Target, the bacterial UPF0235 protein E2O95_01965: MAASYMAYAESHPRFRSYIDPMNNDPIRKAADGVEVDVLVVPNASRPSVVGVHGDRIKVRVTKPPERNRANAAVIELLLDCTGARSATVTRGRTARHKTVLLTGVTLEIVRDELM

Starting design, a 90-residue helical minibinder: SLKERIEEIAKIASEKFDEADEVLDKLEDKFDISNLIRFFTNQAEFLEDLAEELSKNATEENVELFKKISDEHLSLEEKIIKKLEEKEKQ

Modelled complex:
Amino acid sequence: MAASYMAYAESHPRFRSYIDPMNNDPIRKAADGVEVDVLVVPNASRPSVVGVHGDRIKVRVTKPPERNRANAAVIELLLDCTGARSATVTRGRTARHKTVLLTGVTLEIVRDELM
Amino acid sequence: SLKERIEEIAKIASEKFDEADEVLDKLEDKFDISNLIRFFTNQAEFLEDLAEELSKNATEENVELFKKISDEHLSLEEKIIKKLEEKEKQ
């Protein structure tokens, strides 16, 4: 167990949720739409939504892992699959793990299409 | 700069996380890895948020703290992956 992160999180309220990550639903209602946590597999032969993989929705994209190219590919795939009005990568510091905000679409539609 | 040092540490940690995640992905046929993916993801997201927070007021102490936490996460990831690879051979 990595003790230093726990000590830090215990003493810093912003980070306490990392000690006990209770909600692991990859598709969540947000104020502005629906958030989707994705696992991105780059350099695939064709774009696709694979489904639930751990706490994320696994997607394959044909673009290289570079942030802007991978982000654009994920956005295009999710718009196509869900019919959302817009998609924005709101969190994506790693090449493989991103969060996308979808607007103009319901939680139930997104869950039905991606899970 | 101190901010640049935090960013470099975070970049290395992110790359190592992606490598570990790829190994887990290849092992999903042999082991139930969902809890491990959740754990590794939690750690990666913690480091991402911590890097952002500490970069706002980067100090030598914060760089050393971030390095220590990052190294602990990476060491744990490596140990877990090694253990799974050993079990795969059995």

The site on the target had a helical, aromatic side (Tyr5, Tyr8, Phe15 and Tyr18, with Arg14 beside them) and a largely basic side of strands and loops (His53, Arg56, Lys58, Arg60, Arg91, Arg96 and His97). Binder helix 1 faced the basic side, helix 3 faced the aromatic side, and helix 2 spanned both. All structures and binding changes here were computed, not measured, and reflect how a structure prediction model rated each variant's interface.

## Variant 1: Phe17→Leu and Ile69→Val

The binder's Phe17, on helix 1, rested against the target's His97, while Ile69, on helix 3, touched target Ser4 and Tyr5. With both shortened, predicted binding was reduced. The model could not place the variant confidently. Lost nonpolar contact is a possible cause, but neither swap can be blamed individually.

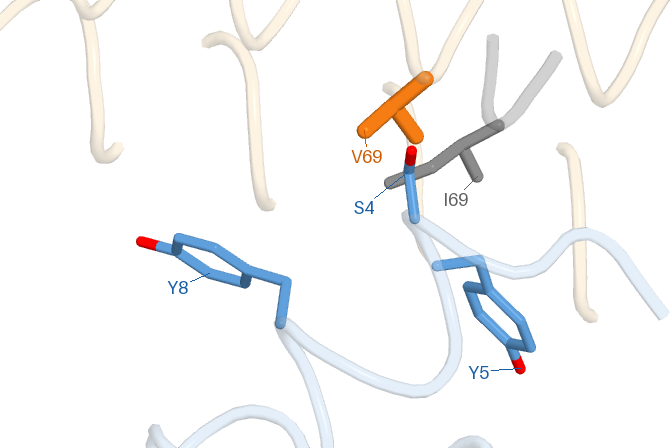
Ile69→Val beside target Ser4, Tyr5 and Tyr8, with the old side chain in gray, the new in orange and target residues in blue. Here and below, any dashes link polar atoms that lie close in one sampled model; the discussion ignores those that don't recur across predictions.

## Variant 2: Asp18→Asn and Glu53→Ala

Binder Asp18 only grazed the target's Thr94–Arg96 loop. Glu53, on helix 2, formed a salt bridge with target Arg14 and lay against Phe15. The pair was predicted to be severely damaging, and no reliable complex emerged. Each swap removed a negative charge near an arginine, which probably weakened the attraction.

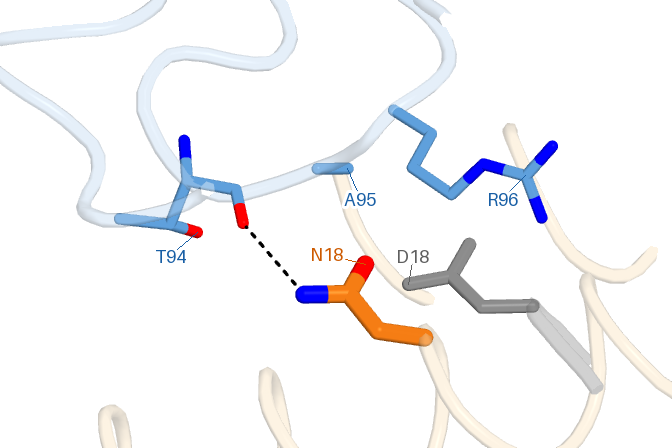
Asp18→Asn with target Thr94, Ala95 and Arg96.

## Variant 3: Gln43→Phe and Glu72→Asn

On helix 2, Gln43 touched and hydrogen-bonded to the target's Tyr5. On helix 3, Glu72 hydrogen-bonded to target Ser4, including its backbone. This variant was expected to be a much weaker binder, with an uncertain placement. Phenylalanine's side chain cannot make glutamine's hydrogen bond, and asparagine may be too short to reach Ser4.

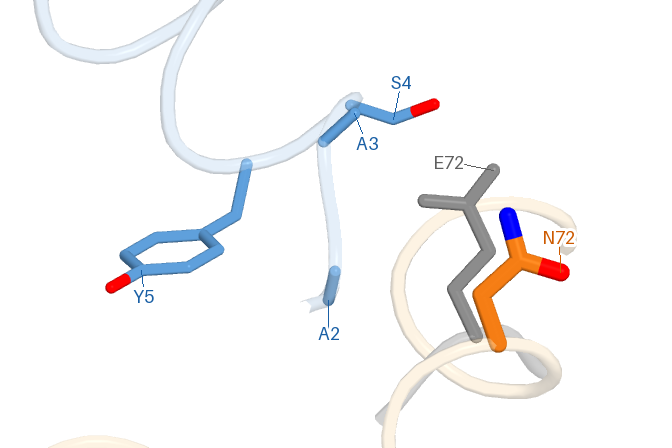
Glu72→Asn overlaid on the earlier design's pose, with target Ala2, Ala3, Ser4 and Tyr5.

## Variant 4: Leu50→Arg

Leu50, on helix 2, nestled against the target's Tyr8 and Phe15. Arginine there underperformed badly in silico, leaving no trustworthy binding mode. It likely pushed a positive charge into a greasy patch, close to the target's own Arg14.

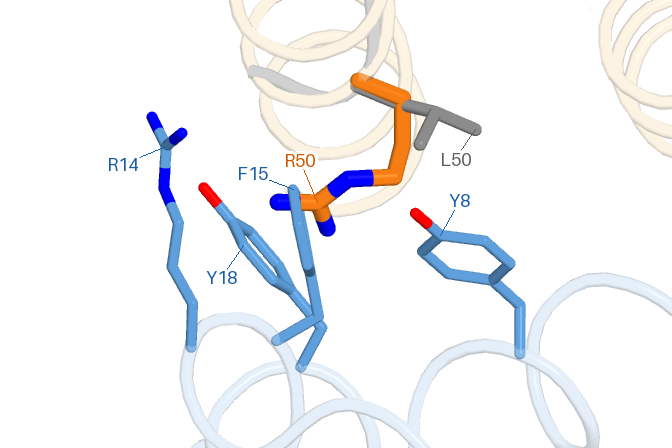
Leu50→Arg overlaid on the earlier design's pose, with target Tyr8, Arg14, Phe15 and Tyr18.

## Variant 5: Phe17→Leu and Phe46→Ile

The swap at Phe17, which touched target His97, was now paired with one at Phe46, whose ring sat on helix 2 among target Tyr5, Phe15 and Tyr18. Predicted binding was reduced, and the model settled on no clear arrangement. Isoleucine may fill that aromatic cluster less well, though the two effects cannot be separated.

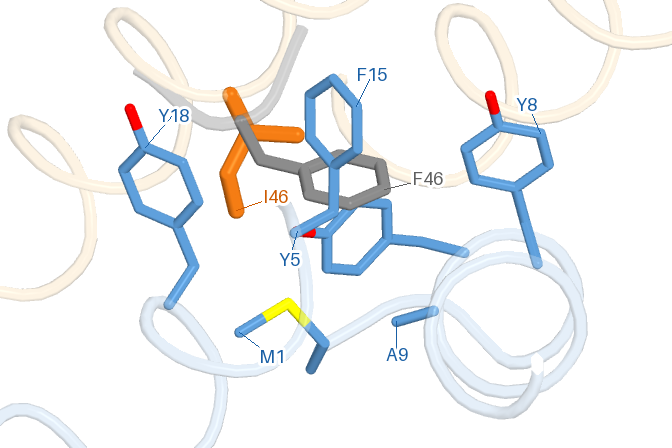
Phe46→Ile with target Met1, Tyr5, Tyr8, Ala9, Phe15 and Tyr18.

## Variant 6: His73→Phe

His73, on helix 3, leaned on the target's Tyr5. Phenylalanine was predicted to be tolerated, leaving binding about level, and was not kept. The new ring also met Tyr5, suggesting that ring contact matters more here than histidine's polarity. Elsewhere, binder Asn42 picked up a contact with target Tyr18, and binder Asp49 a salt bridge with target Arg14.

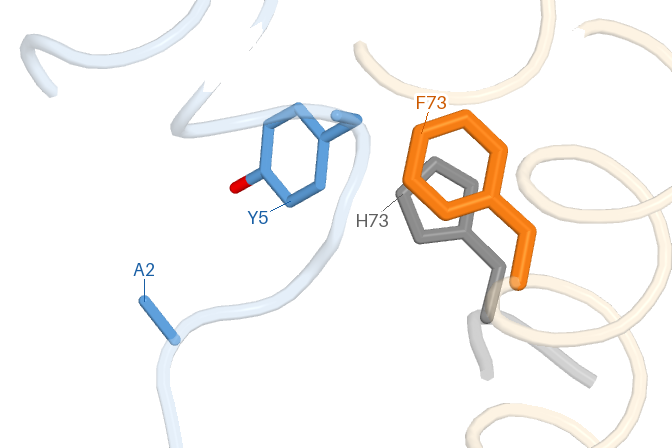
His73→Phe with target Ala2 and Tyr5.

## Variant 7: Glu53→Trp

This swap changed only Glu53, the binder residue that paired with target Arg14 and touched Phe15. Predicted binding fell sharply, and the complex could not be modelled with confidence. Tryptophan offers more surface but no charge. Since alanine in variant 2 also lacked the charge, the salt bridge looks like the important feature.

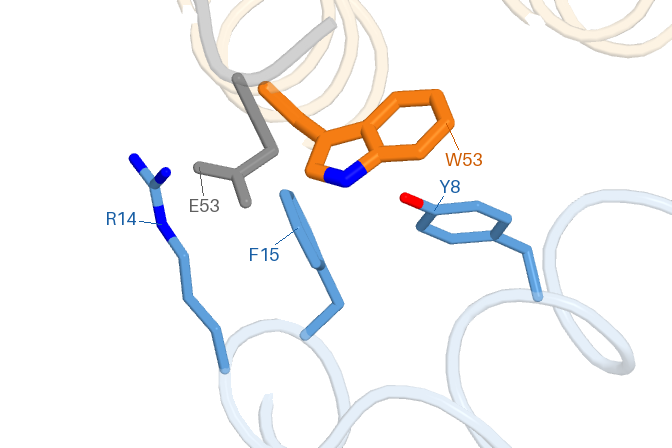
Glu53→Trp overlaid on the earlier design's pose, with target Tyr8, Arg14 and Phe15.

## Variant 8: Glu28→Val and Leu50→Tyr

Glu28, on helix 1, hydrogen-bonded to the target's His53, and Leu50 contacted target Tyr8 and Phe15. Together the swaps were predicted to be highly damaging, with no dependable docking. Valine's side chain cannot accept a hydrogen bond, and tyrosine may be too bulky and polar for leucine's space. Either could be responsible.

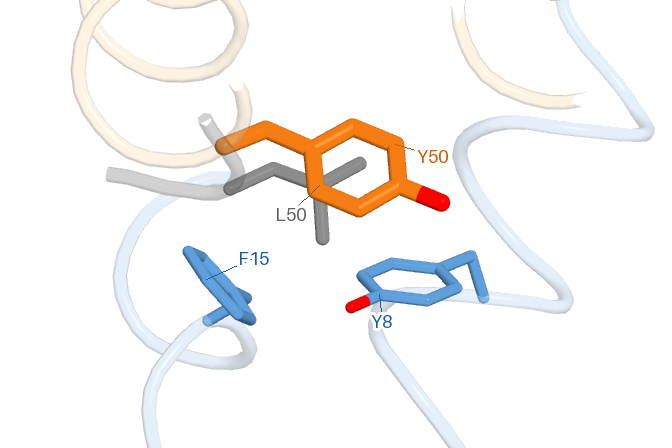
Leu50→Tyr with target Tyr8 and Phe15.

## Variant 9: Phe46→Val and Leu54→Ser

Phe46 sat among the target's Tyr5, Phe15 and Tyr18, whereas Leu54, further along helix 2, only brushed target Tyr8. The result was expected to be a far weaker binder, and its position on the target was unresolved. Valine probably left a gap among the rings, and serine may have loosened the binder's own packing.

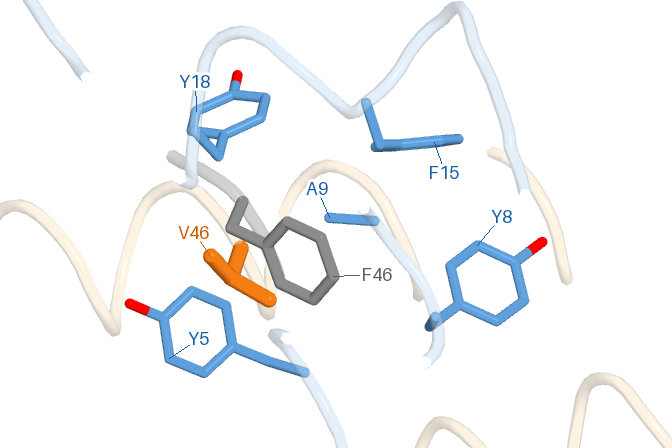
Phe46→Val overlaid on the earlier design's pose, with target Tyr5, Tyr8, Ala9, Phe15 and Tyr18.

## Variant 10: Phe46→Lys and Glu48→Tyr

Here the change at Phe46, in the target's aromatic cluster, came with one at Glu48, which lightly touched target Arg91 and Gly92. In silico, the variant underperformed by a wide margin and found no convincing fit. Burying lysine among rings and removing an acid near an arginine could both have contributed.

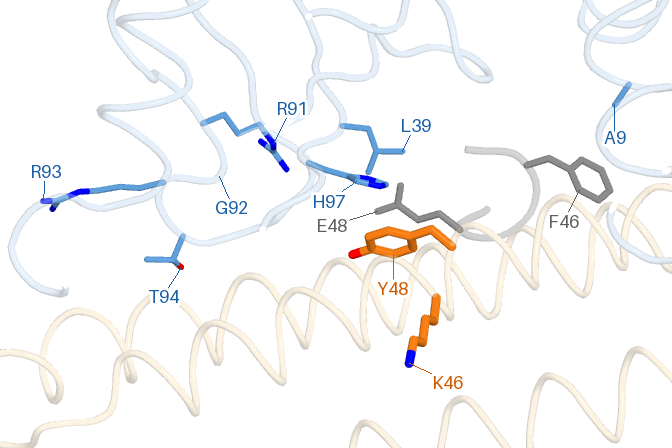
Phe46→Lys and Glu48→Tyr with target Ala9, Leu39, Arg91, Gly92, Arg93, Thr94 and His97.

## Variant 11: Asp21→Tyr

Asp21, on helix 1, made a salt bridge with the target's Arg96. Tyrosine was predicted to be advantageous, and this became the best design so far. Tyr21 lay against target Leu39, Arg96 and His97 and hydrogen-bonded to His97. Binder Ile37 also reached target Leu39, Arg38 met target Gly54, and Asn42 hydrogen-bonded to target Tyr5. The ring apparently covered surface that aspartate was too short to reach, outweighing the lost salt bridge.

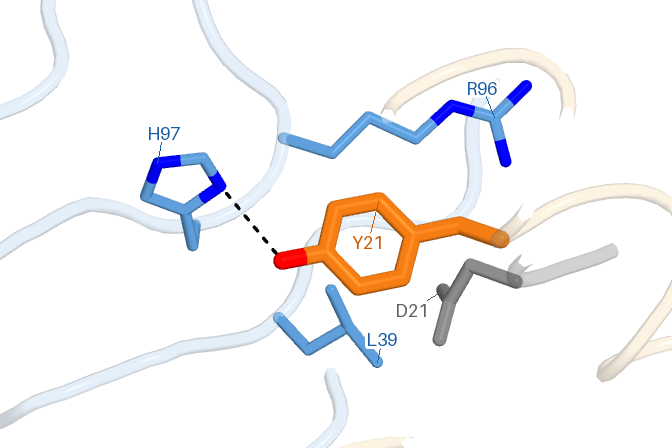
Asp21→Tyr with target Leu39, Arg96 and His97.

## Variant 12: Asp25→Asn

In the Tyr21 design, Asp25 sat one turn further along helix 1 and formed a salt bridge with target Lys58. Predicted binding was greatly reduced by asparagine, and the model lost confidence in the complex. The two side chains are nearly the same size, so the missing charge is the likely reason.

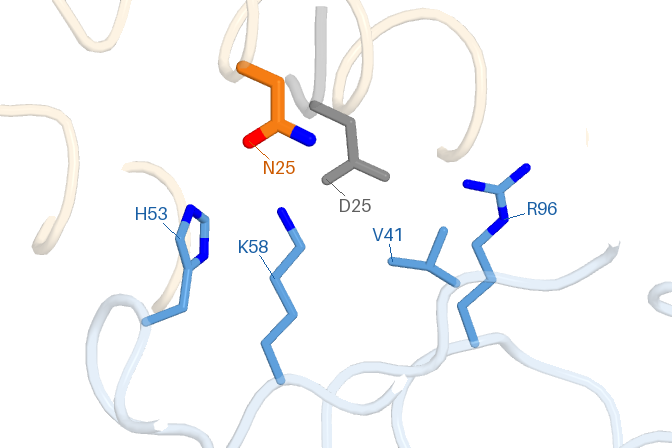
Asp25→Asn with target Val41, His53, Lys58 and Arg96.

## Variant 13: Gln43→His

With Tyr21 in place, the binder's Gln43 made only glancing contact with target Tyr5. The histidine variant underperformed the best design so far in silico. His43 did settle against Tyr5, but binder Asp18 lost its hydrogen bond to the backbone of target Arg96, Tyr21 lost its bond to target His97, and Ile37 left target Leu39. A local gain seems to have cost contacts across the site.

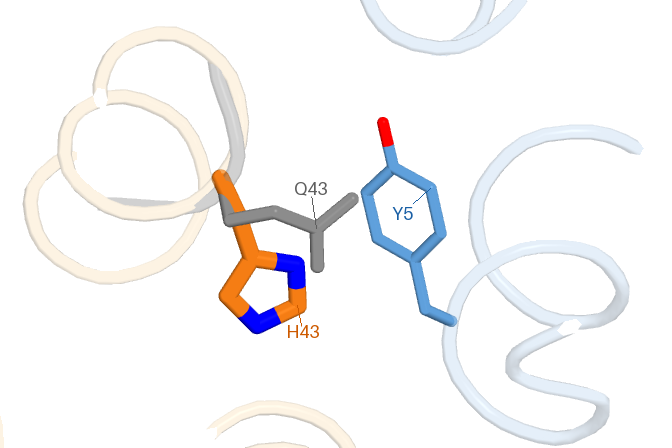
Gln43→His with target Tyr5.

## Variant 14: Phe17→Leu and Gln43→His

In the Tyr21 design, Phe17 no longer touched the target consistently, and Gln43 only skimmed target Tyr5. With both swapped, predicted binding was greatly improved, making this the best design so far.

His43 rested on target Tyr5, while Leu17 just grazed target His97. Binder Asp18 traded its backbone hydrogen bond for a salt bridge with target Arg96, Asp25 gained one with target Arg60, and Phe46 reached target Tyr8. Tyr21's packing on His97 and Arg38's on target Gly54 were lost.

Only Leu17 distinguished this from variant 13, so it made the difference in this background, although it had appeared in the weaker-ranked variants 1 and 5. Its own contact explains little. Perhaps a smaller neighbor to Tyr21 let helix 1 seat better. Leu17 was never tried alone, so whether His43 was needed is unknown.

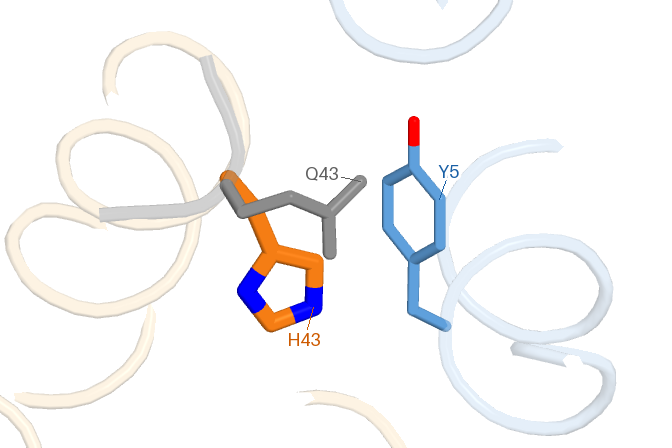
Gln43→His with target Tyr5.

## Variant 15: Thr41→Ile

In the design now carrying Leu17, Tyr21 and His43, Thr41 on helix 2 fitted against the target's Arg56 and His97. Isoleucine was predicted to be very damaging, and no credible pose was found. It may be too large or too greasy for this polar spot.

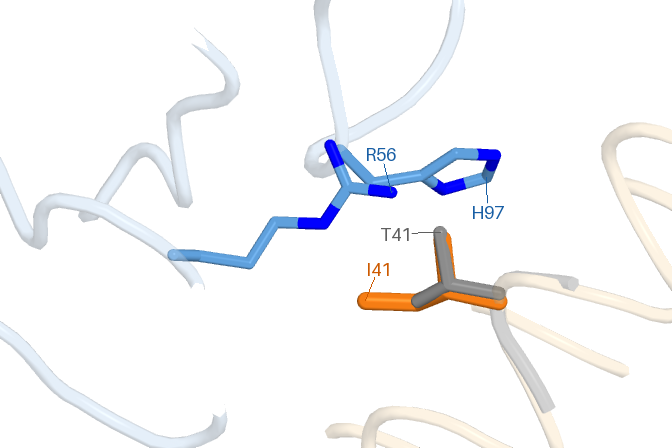
Thr41→Ile with target Arg56 and His97.

## Variant 16: Asp25→Asn

By this point the binder's Asp25 bridged to both Lys58 and Arg60 of the target and touched Val41. The asparagine variant was again expected to be a much weaker binder and could not be placed reliably. The same result in two backgrounds strengthens the case for a negative charge here.

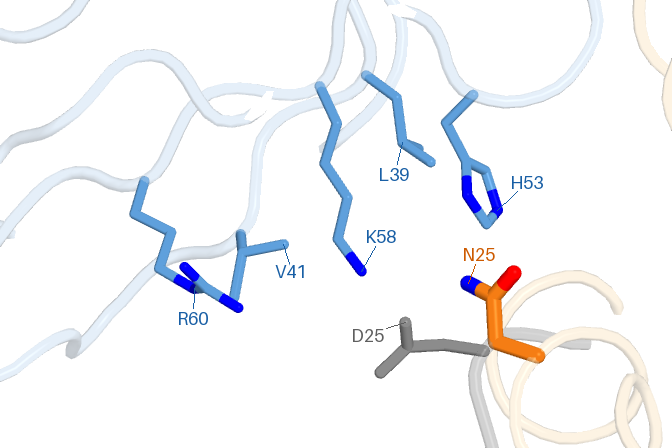
Asp25→Asn with target Leu39, Val41, His53, Lys58 and Arg60.

## Variant 17: Ala51→Ile

Ala51, on helix 2, had no lasting contact with the target. Predicted binding dropped steeply with isoleucine, which made none either. Binder Asp25 exchanged its salt bridge to target Arg60 for one to Arg96, Glu28 lost its hydrogen bond to target His53, and Glu22 came off Arg96, while Lys68 met target Ser4. The effect appears indirect, possibly because the extra bulk shifted the binder's helices.

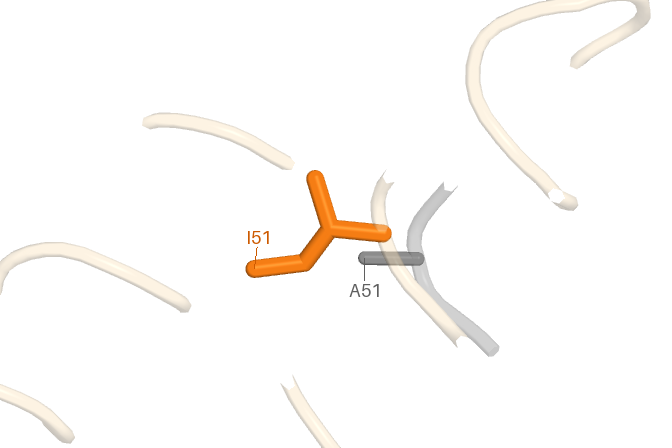
Ala51→Ile, with no target residue close enough to be drawn.

## Variant 18: Glu28→Met

The binder's Glu28 hydrogen-bonded to target His53 and now also formed salt bridges with Lys58 and Arg60. Methionine underperformed heavily in silico, giving no well-defined complex. It has similar reach but, like valine in variant 8, lacks the carboxylate that these partners presumably need.

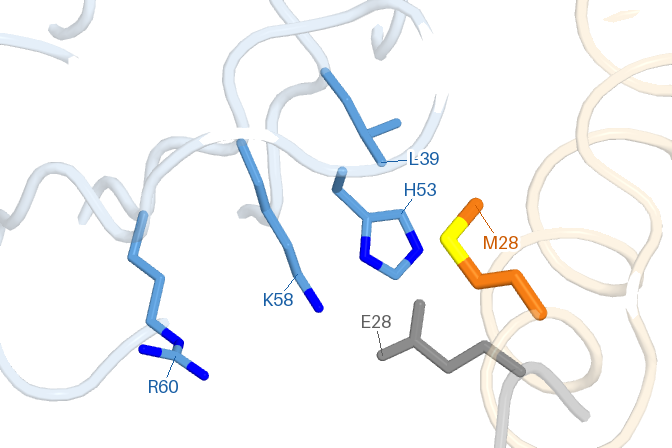
Glu28→Met with target Leu39, His53, Lys58 and Arg60.

## What the predictions favor

The best design overall was variant 14, carrying Phe17→Leu, Asp21→Tyr and Gln43→His. Its interface was confidently modelled, and it was expected to be a much stronger binder than the start.

Final sequence: SLKERIEEIAKIASEKLDEAYEVLDKLEDKFDISNLIRFFTNHAEFLEDLAEELSKNATEENVELFKKISDEHLSLEEKIIKKLEEKEKQ

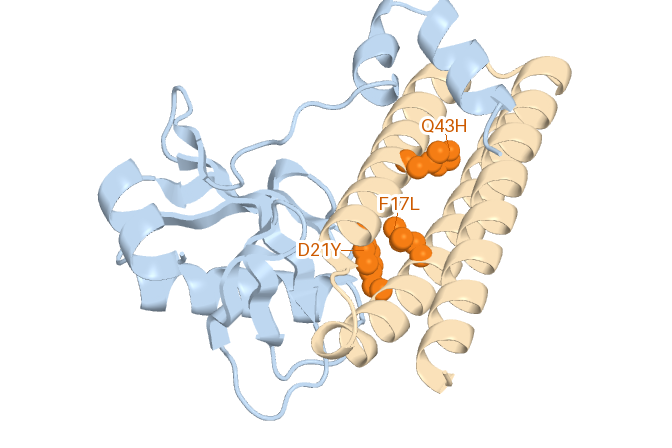
The whole final complex, with the target in pale blue, the binder in pale orange and side chains that differ from the start as orange spheres.

On the target's aromatic side, the predictions favor close nonpolar packing from binder Phe46 and Leu50, supported by Ile69, although Phe46 and Ile69 were only changed alongside other residues. Position 73 accepted either histidine or phenylalanine against target Tyr5.

Facing the target's positive charges, they favor binder acids: Asp25 and Glu28 for Lys58 and Arg60, and Glu53 for Arg14. Binder Glu45 and Asp49 also bridged to target Arg56 and Arg91, respectively, but were never varied. Position 21 was the exception, where tyrosine did better than aspartate by reaching target Leu39 and His97. It did best together with Leu17 and His43, so such swaps are worth judging in combination.

The predictions argue against neutralizing the acids at binder positions 25, 28 and 53, putting charge into the aromatic patch, shrinking Phe46, or adding bulk at Thr41 or Ala51.